# Reading a minibinder interface on L-xylulose reductase

The starting design is a three-helix minibinder of 68 residues that sits against a largely helical surface of L-xylulose reductase from Caenorhabditis elegans. All structures and binding effects described here are computed predictions; none is measured.

Target sequence: MPANYDFTDKRILVTGASQGIGKEICLSLAKAGAQVIAFARNEANLLSLVKETTSLRYTIIPIVGDVSANEEVLFKLIVPHFPIHGLVNNAGIATNHAIGQITQQSIDRTFAVNVRGPILIAQLVARNFVDRQIKGSIVNISSQAAIRPLDNHTVYCASKAALDMVTRCLANELGSQNIRVNSVNPTVVMTDMGRDNWSDPDKKKKMLDRMPIKRFAEVDEVVNAVLFLLSDNASMTTGSTLPVDGGFSNN

Starting binder sequence: MSLYDRYVLEAAERKRRALAKADAGDFDNPEVRELARMLFGPGALADEEARREFIRKLRARLAELEAR

This is the structural model for those sequences.
């Protein structure tokens, strides 16, 4: 019997929701009965997502916003949707600069999106869990780059390592209140962008040579890990940083 | 009062006002229309069945917020 998750009566906030991994998380959660609050910058992509799922009777409710917004803006956007029962911090940006080419602006932007946003949103949502005695789950979409360096990704790697420490700190602080916090750490994922970015055979070979599983992950392989960690089936899993990387970070 | 507390209170009061107006049958009220679209999507008040479901869902949401 395949594993089936039931998120009926659960309201799950997903950031970075309009494309790629985030979109597929939204679709899978909604298929499993969740009311999905889909948070993303791109209004057109969000509205398209809502429109294409209306005939499926999926419940996907859009929030147009930026996770790097100030705290008051985030509260205004998110609090109306309380109570929230789960959070996926998936919004993120990758920055590719060699040492000597890193700018202050790229550092600030990367940390605002990849670290500060997740902290502020997790803090807000966790307070809602505590106030309502919700057994909540938070999943942070990190990267194998939090564990093993990537060339020309100093700022990105640093931001994802910081996000993994946020996972561990929040897990320690919230565990006694039945709130779990975990990371999923993918490597290259075969989104449309991933296929384009990794089409160069030499670049691809360098990555695959380190991976015991000699292929890049498909989007649903990451989504499956996220749904598991959000679900009650992961009730003793907290503070973890789960690689979904074909063994890349082990080598 | 913290920023969090202020926004939680304001969001709850907005829902209570909208529920009262919807119970009275006033689905043309801008506050009801805006809240329905925001929380449940653009078709939330499209027909009589949708309007009944809006009331049921909004009442349930307020009950969740007021529990404990």
């Amino acid at each position: 019997m395949p594993a089936n998750y039931d998120f009926t009566d659960k309201r799950i906030l997903v950031t970075g929701a309009s494309q790629g991994i985030g979109k597929e998380i939204c679709l899978s959660l909604a298929k499993a009965g969740a009311q999905v609050i889909a948070f993303a910058r791109n209004e057109a992509n969000l509205l398209s997502l809502v429109k294409e799922t209306t005939s499926l009777r999926y419940t996907i409710i859009p929030i147009v916003g930026d996770v790097s917004a100030n705290e008051e803006v985030l509260f205004k956007l998110i609090v109306p949707h309380f109570p929230i029962h789960g959070l996926v911090n998936n919004a993120g940006i990758a920055t590719n600069h060699a040492i000597g080419q890193i700018t202050q602006q790229s550092i600030d932007r990367t940390f605002a999106v990849n670290v500060r946003g997740p902290i502020l949103i997790a803090q807000l949502v966790a307070r809602n869990f505590v106030d309502r005695q919700i057994k909540g789950s938070i999943v942070n979409i990190s990267s194998q780059a939090a564990i093993r360096p990537l060339d020309n990704h100093t700022v990105y790697c640093a931001s994802k390592a910081a996000l993994d420490m946020v996972t561990r700190c929040l897990a320690n602080e919230l565990g006694s209140q039945n709130i779990r916090v975990n990371s999923v750490n993918p490597t290259v994922v075969m989104t449309d962008m991933g296929r384009d970015n990794w089409s160069d055979p030499d670049k691809k070979k360098k990555m695959l040579d380190r991976m015991p599983i000699k292929r890049f992950a498909e989007v649903d392989e990451v989504v499956n890990a996220v749904l598991f960690l959000l679900s009650d089936n992961a009730s003793m899993t907290t503070g973890s940083t789960l690689p979904v990387d074909g063994g890349f970070s082990n080598n | 009062m913290s920023l969090y507390d202020r926004y939680v209170l304001e969001a709850a009061e907005r829902k209570r006002r909208a529920l009262a107006k919807a119970d009275a049958g006033d689905f043309d009220n801008p506050e009801v229309r805006e809240l329905a679209r925001m929380l449940f999507g653009p078709g939330a008040l499209a027909d009589e069945e949708a309007r009944r479901e809006f009331i049921r869902k909004l009442r349930a949401r307020l009950a969740e917020l007021e529990a404990r």

Binder helix 1 lays L3, Y4, Y7 and V8 across a hydrophobic patch formed by target F75, V79, F82 and L124. Alongside, binder D5 and R6 form salt bridges with target R127 and E72, respectively. Helix 2 brings M38 and L39 to target P80 and H81, while helix 3 and the tail reach target R11, P83 and R132. This design is the initial running best.

## 1. L3T, Y4F and M38E

What happens with L3T and Y4F in helix 1 and M38E in helix 2? The mutant is predicted to be tolerated, with no real change, so the starting design stays.

Threonine gives up leucine's packing against target E71, E72 and F75. Phenylalanine keeps a ring on the patch but lacks the hydroxyl to bond with target D131, and glutamate only grazes target P80. New contacts, including binder L39 against target P80, may compensate.

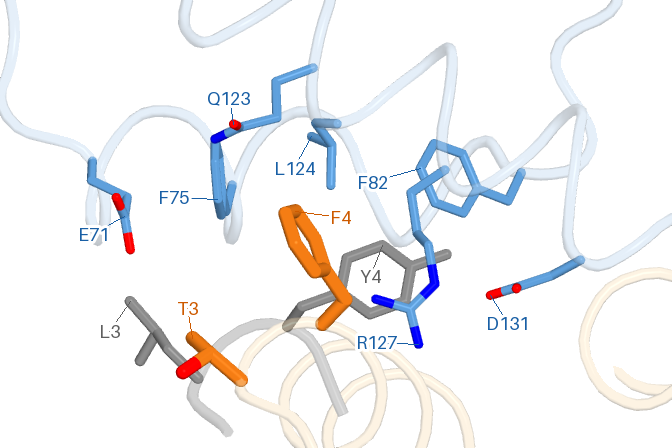
Y4F and L3T are shown near target E71, F75, L124, R127 and D131, with old side chains gray, new ones orange and target residues blue. Each close-up shows one of several predicted models, with close polar atoms joined by dashes; the description keeps to bonds found in a majority of the models.

## 2. Y4V, F40L and E64Q

How does the binder respond to Y4V, F40L and E64Q, one in each helix? The combination is predicted to be severely damaging and is dropped.

No reliable pose emerges, so we can reason only from the old contacts. Valine probably cannot span target F75, F82, L124 and R127 as tyrosine does. But binder F40 lies near target I61 and binder E64 rests on target P83, so their replacements may contribute.

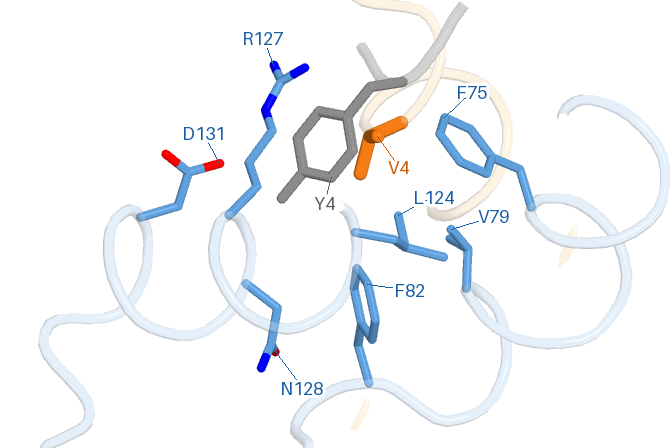
Y4V is shown with target F75, F82, L124, R127 and D131.

## 3. Y7L

What does Y7L do on its own in helix 1? It is predicted to be advantageous, and this mutant becomes the running best.

Leucine keeps the packing against target F75, K76 and V79 while giving up tyrosine's contact with target E72, hydrogen bond included. A compact aliphatic side chain seems to fit better here. An exposed hydrogen bond can be worth little, since water offers both partners an alternative.

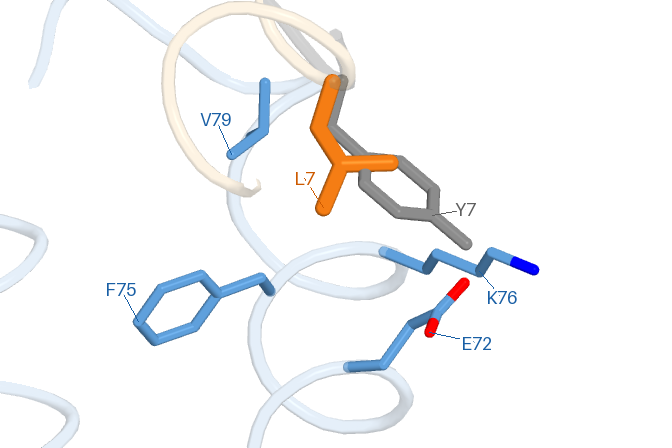
Y7L is shown with target E72, F75, K76 and V79.

## 4. V8Y, M38V and R68Y

What follows from V8Y in helix 1, M38V in helix 2 and R68Y in the tail? Together they are predicted to be highly damaging, and none is kept.

The mutant cannot be placed with confidence. Tyrosine may crowd target F82 where binder V8 fits, and valine may fall short of target P80 where methionine reaches. Binder R68 has only glancing contacts to lose, but the effects cannot be separated.

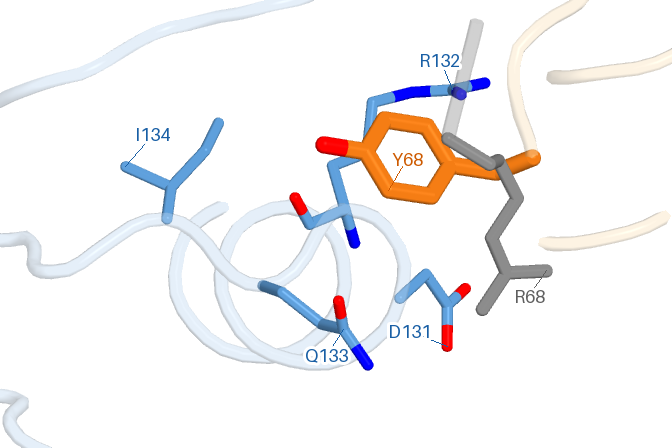
R68Y is shown near target D131 and R132, with the mutant laid onto the earlier pose.

## 5. Y4W, L39A and E64D

Where do Y4W, L39A and E64D, spread over the three helices, take the design? They are predicted to be severely damaging, leaving the running best unchanged.

Without a trustworthy pose, the cause stays open. Tryptophan may not reproduce tyrosine's hydrogen bonds to target D131 and the N128 backbone. Alanine removes most of the side chain that meets target P80 and H81, and aspartate shortens the one that pairs with target R11.

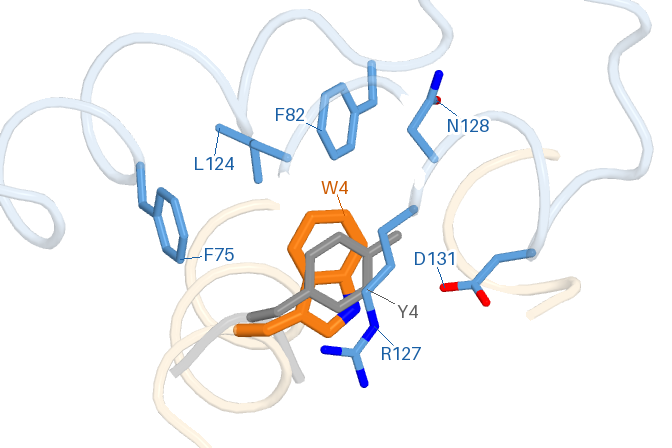
Y4W is shown with target F82, L124, R127, N128 and D131.

## 6. L7E, L35V and D47S

What should we expect from L7E in helix 1, L35V in helix 2 and D47S in a loop? This set is predicted to be strongly damaging and is discarded.

No dependable binding arrangement is found. Of the replaced residues, only L7 steadily touches the target. A plausible reading is that a carboxylate beside target F75 and V79 pays heavily for shedding water, although the other substitutions could affect the fold.

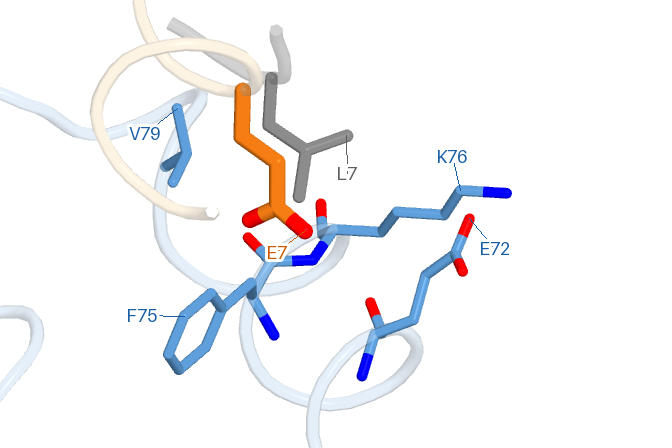
L7E is shown with target E72, F75, K76 and V79, with the mutant laid onto the earlier pose.

## 7. R61A, L65Q and R68K

How do R61A and L65Q in helix 3 fare with R68K in the tail? The mutant is predicted to be damaging, so the running best stands.

Alanine loses arginine's packing against target R11. Glutamine loses leucine's contacts with target F82 and P83 and its backbone hydrogen bond to target R132. Those losses apparently outweigh both relief from the like charge of target R11 and lysine's new salt bridge with target D131.

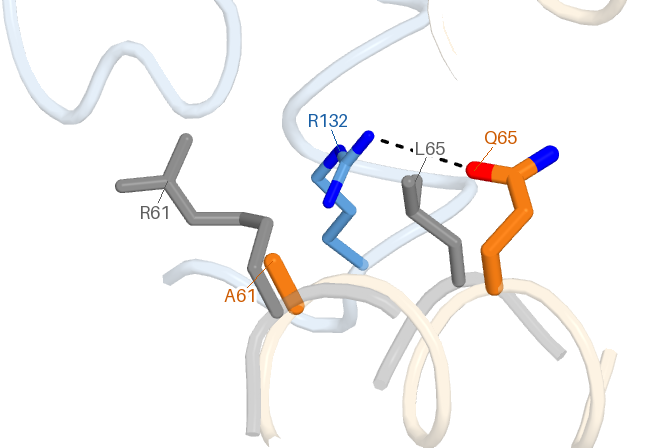
R61A and L65Q are shown with target R132, with the old binder laid onto the new pose.

## 8. L9R, K15M and E48P

What comes of L9R and K15M in helix 1 with E48P in helix 3? The trio is predicted to be advantageous, and all three enter the running best.

Methionine packs against target P80, replacing lysine's hydrogen bond to that residue's backbone, which binder R61 now bonds instead. Binder V8 gains target V79, and binder Y4 bonds to target R132, though binder L65 leaves target P83. Nonpolar cover plausibly suits the proline ring, but R9 and P48, which make no steady target contact, might help through the fold.

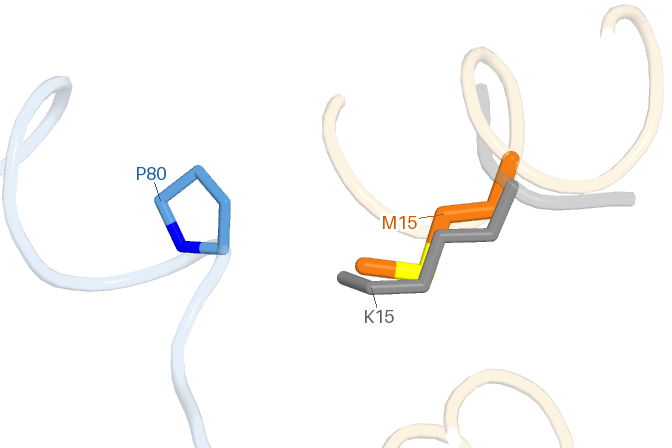
K15M is shown with target P80.

## 9. V8I

What difference does one extra carbon make, with V8I in helix 1? The substitution is predicted to be tolerated, essentially neutral, and the running best is unchanged.

Isoleucine meets target V79 and F82 just as valine does. Elsewhere, binder E64 gains a salt bridge with target R11, while binder Y4 loses target R132 and binder L65 loses target F82. These changes may cancel.

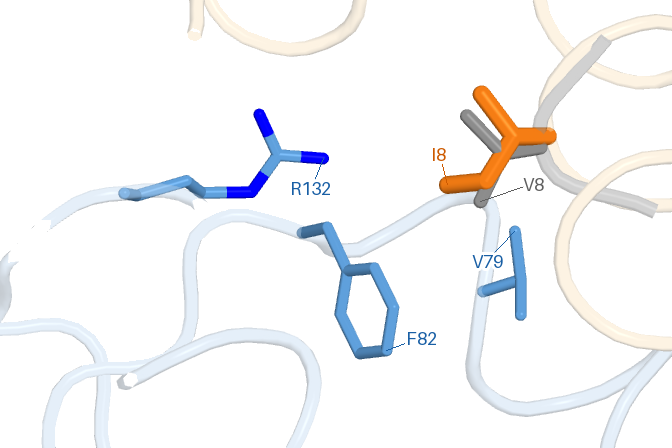
V8I is shown with target V79, F82 and R132.

## 10. V8I, L35V and A60V

And if V8I comes with L35V in helix 2 and A60V in helix 3? This combination is predicted to be advantageous and is carried forward whole.

Binder I8 again touches target V79 and F82, and neither new valine steadily contacts the target. Binder R61 adds hydrogen bonds to the backbone of target H81 and F82, while binder Y4 trades target R132 for the N128 backbone. Since V8I alone is neutral, one or both valines seem to matter, perhaps by adjusting how the helices settle. L35V also appears in mutant 6, so a damaging set need not condemn each member.

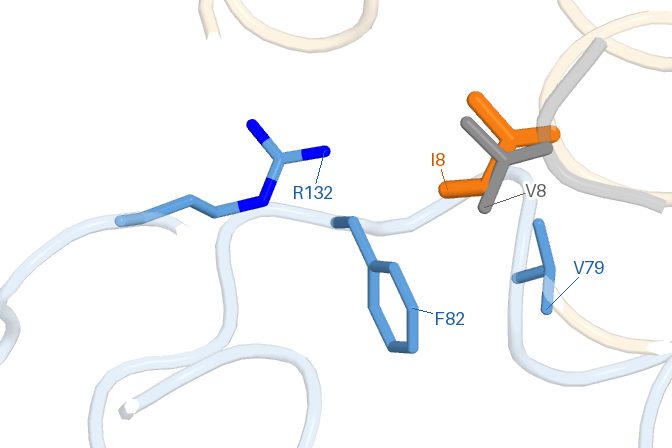
V8I is shown in this mutant beside target V79, F82 and R132.

## 11. R68V

How does R68V at the binder's tip affect things? It is predicted to be tolerated, making little difference, and is not adopted.

Valine rests against target D131, whereas arginine only brushes target D131 and R132. A small contact at a probably mobile chain end appears to add little.

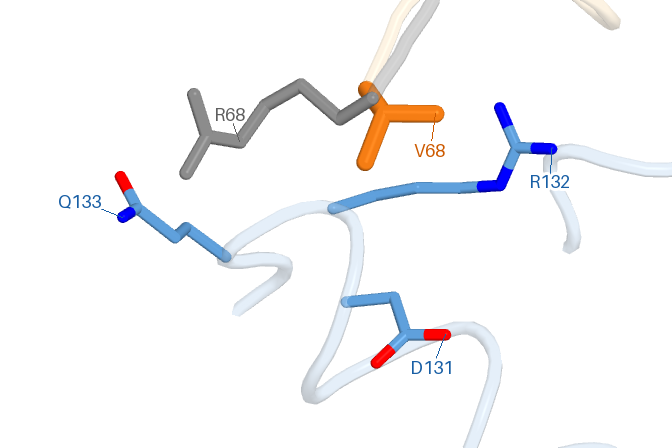
R68V is shown with target D131, R132 and Q133.

## 12. L39W

What is the effect of L39W in helix 2? This single substitution is predicted to be severely damaging, so leucine stays.

Tryptophan retains target P80 and adds H81, but binder M38 loses target P80 and binder E64 loses its salt bridge with target R11. The large ring probably makes room for itself at the expense of the surrounding interface.

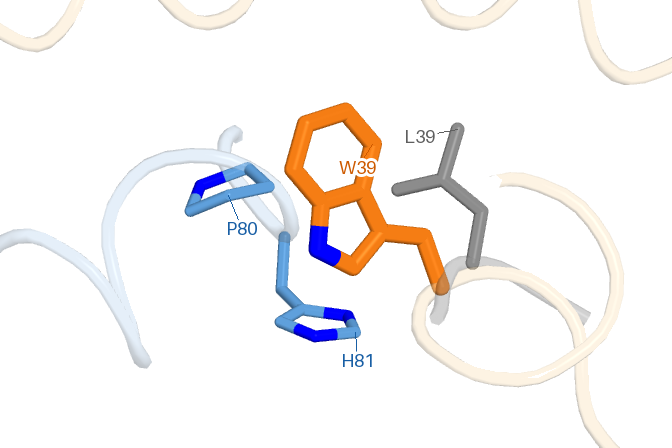
L39W is shown with target P80 and H81.

## 13. L3V, A11E and L39D

What about L3V and A11E in helix 1 with L39D in helix 2? The mutant is predicted to be highly damaging and is set aside.

Valine keeps target F75 but loses E71 and E72. Neither acid preserves the packing on target P80, suggesting that charge is poorly suited around that ring. The pose shifts: binder D47 finds target R57, while binder R6 loses its salt bridge with target E72.

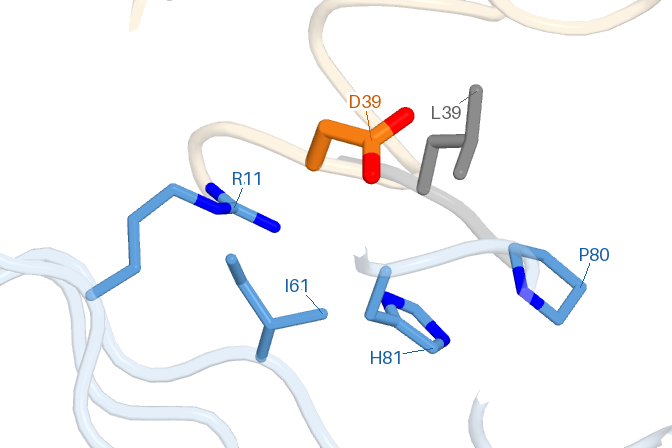
L39D is shown with target R11, I61, P80 and H81.

## 14. E10A, F40Y and E64W

How do E10A, F40Y and E64W, one per helix, play out? They are predicted to be strongly damaging, and the running best holds.

Binder position 10 stays off the interface, and position 40 still only skims target I61. Tryptophan keeps target P83 and adds packing on R132, but cannot form glutamate's salt bridge with target R11. That loss may matter, as may the lost hydrogen bonds from binder Y4 and L65 to target N128 and R132, respectively.

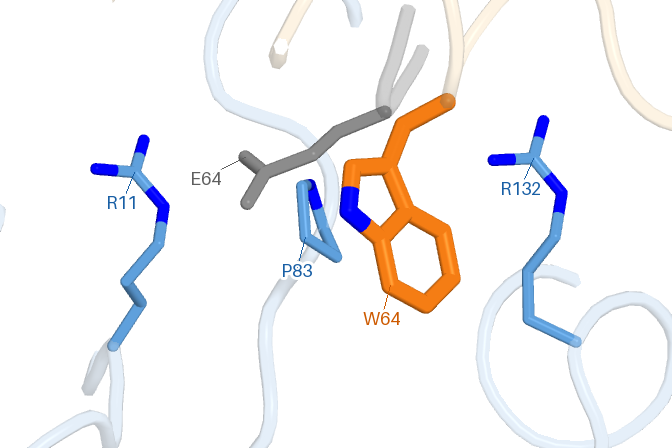
E64W is shown with target R11, P83 and R132.

## 15. A67S

What does adding a hydroxyl through A67S do in the tail? It is predicted to be tolerated, with no clear shift, and alanine is retained.

Alanine's backbone hydrogen bond to target R132 gives way to a faint contact, which suggests that this particular bond is dispensable.

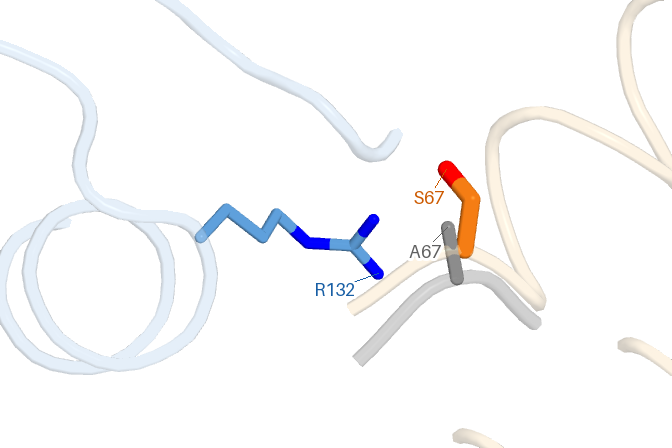
A67S is shown with target R132.

## 16. L7P

How does helix 1 respond to L7P? The substitution is predicted to be severely damaging and is not kept.

Proline still touches target F75 and V79 but loses K76. Binder L3 lets go of target E72, and binder Y4 exchanges target F82 and N128 for F75 and Q123. Lacking a backbone amide hydrogen, proline probably distorts the helix that positions these residues.

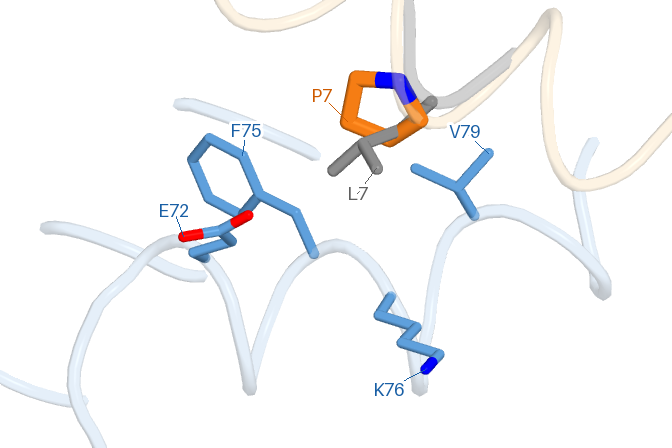
L7P is shown with target E72, F75, K76 and V79.

## The resulting design

The overall best is mutant 10, carrying Y7L, V8I, L9R, K15M, L35V, E48P and A60V. Together these are predicted to be highly advantageous over the start, and the interface is modelled with confidence.

Final binder sequence: MSLYDRLIREAAERMRRALAKADAGDFDNPEVREVARMLFGPGALADPEARREFIRKLRVRLAELEAR

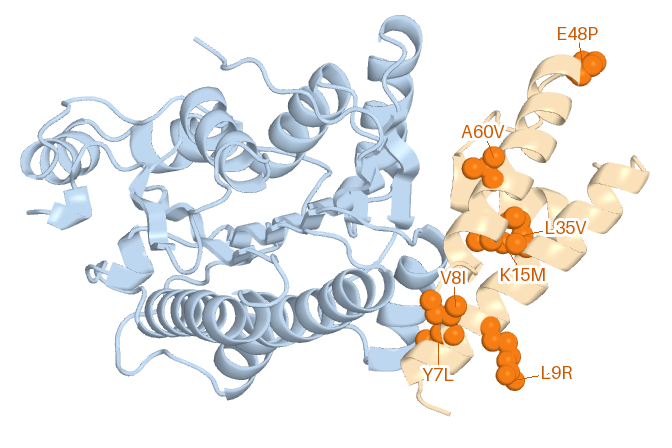
The whole final complex is shown with the target pale blue, the binder pale orange and side chains that differ from the start as orange spheres.

## What does this target want from a binder?

The predictions favor an unbroken helix presenting aliphatic L3, L7 and I8 to the patch around target F75, V79 and F82. Binder position 4 appears to suit tyrosine, or phenylalanine in one combination; valine and tryptophan occur only in damaging sets. Binder D5 and R6 flank the patch with salt bridges, though neither is tested by substitution.

Around target P80, the favored design offers small to medium nonpolar side chains: A11, M15, M38 and L39. From helix 3, R61 bonds to the target backbone at P80 through F82, and E64 pairs with target R11. The tail appears more forgiving.

The predictions argue directly against proline at binder position 7 and tryptophan at 39. Less directly, they discourage acids at 7, 11 and 39, a large ring at 8, and replacing R61, E64 or L65. They favor side chains that fit while leaving their neighbors' contacts intact.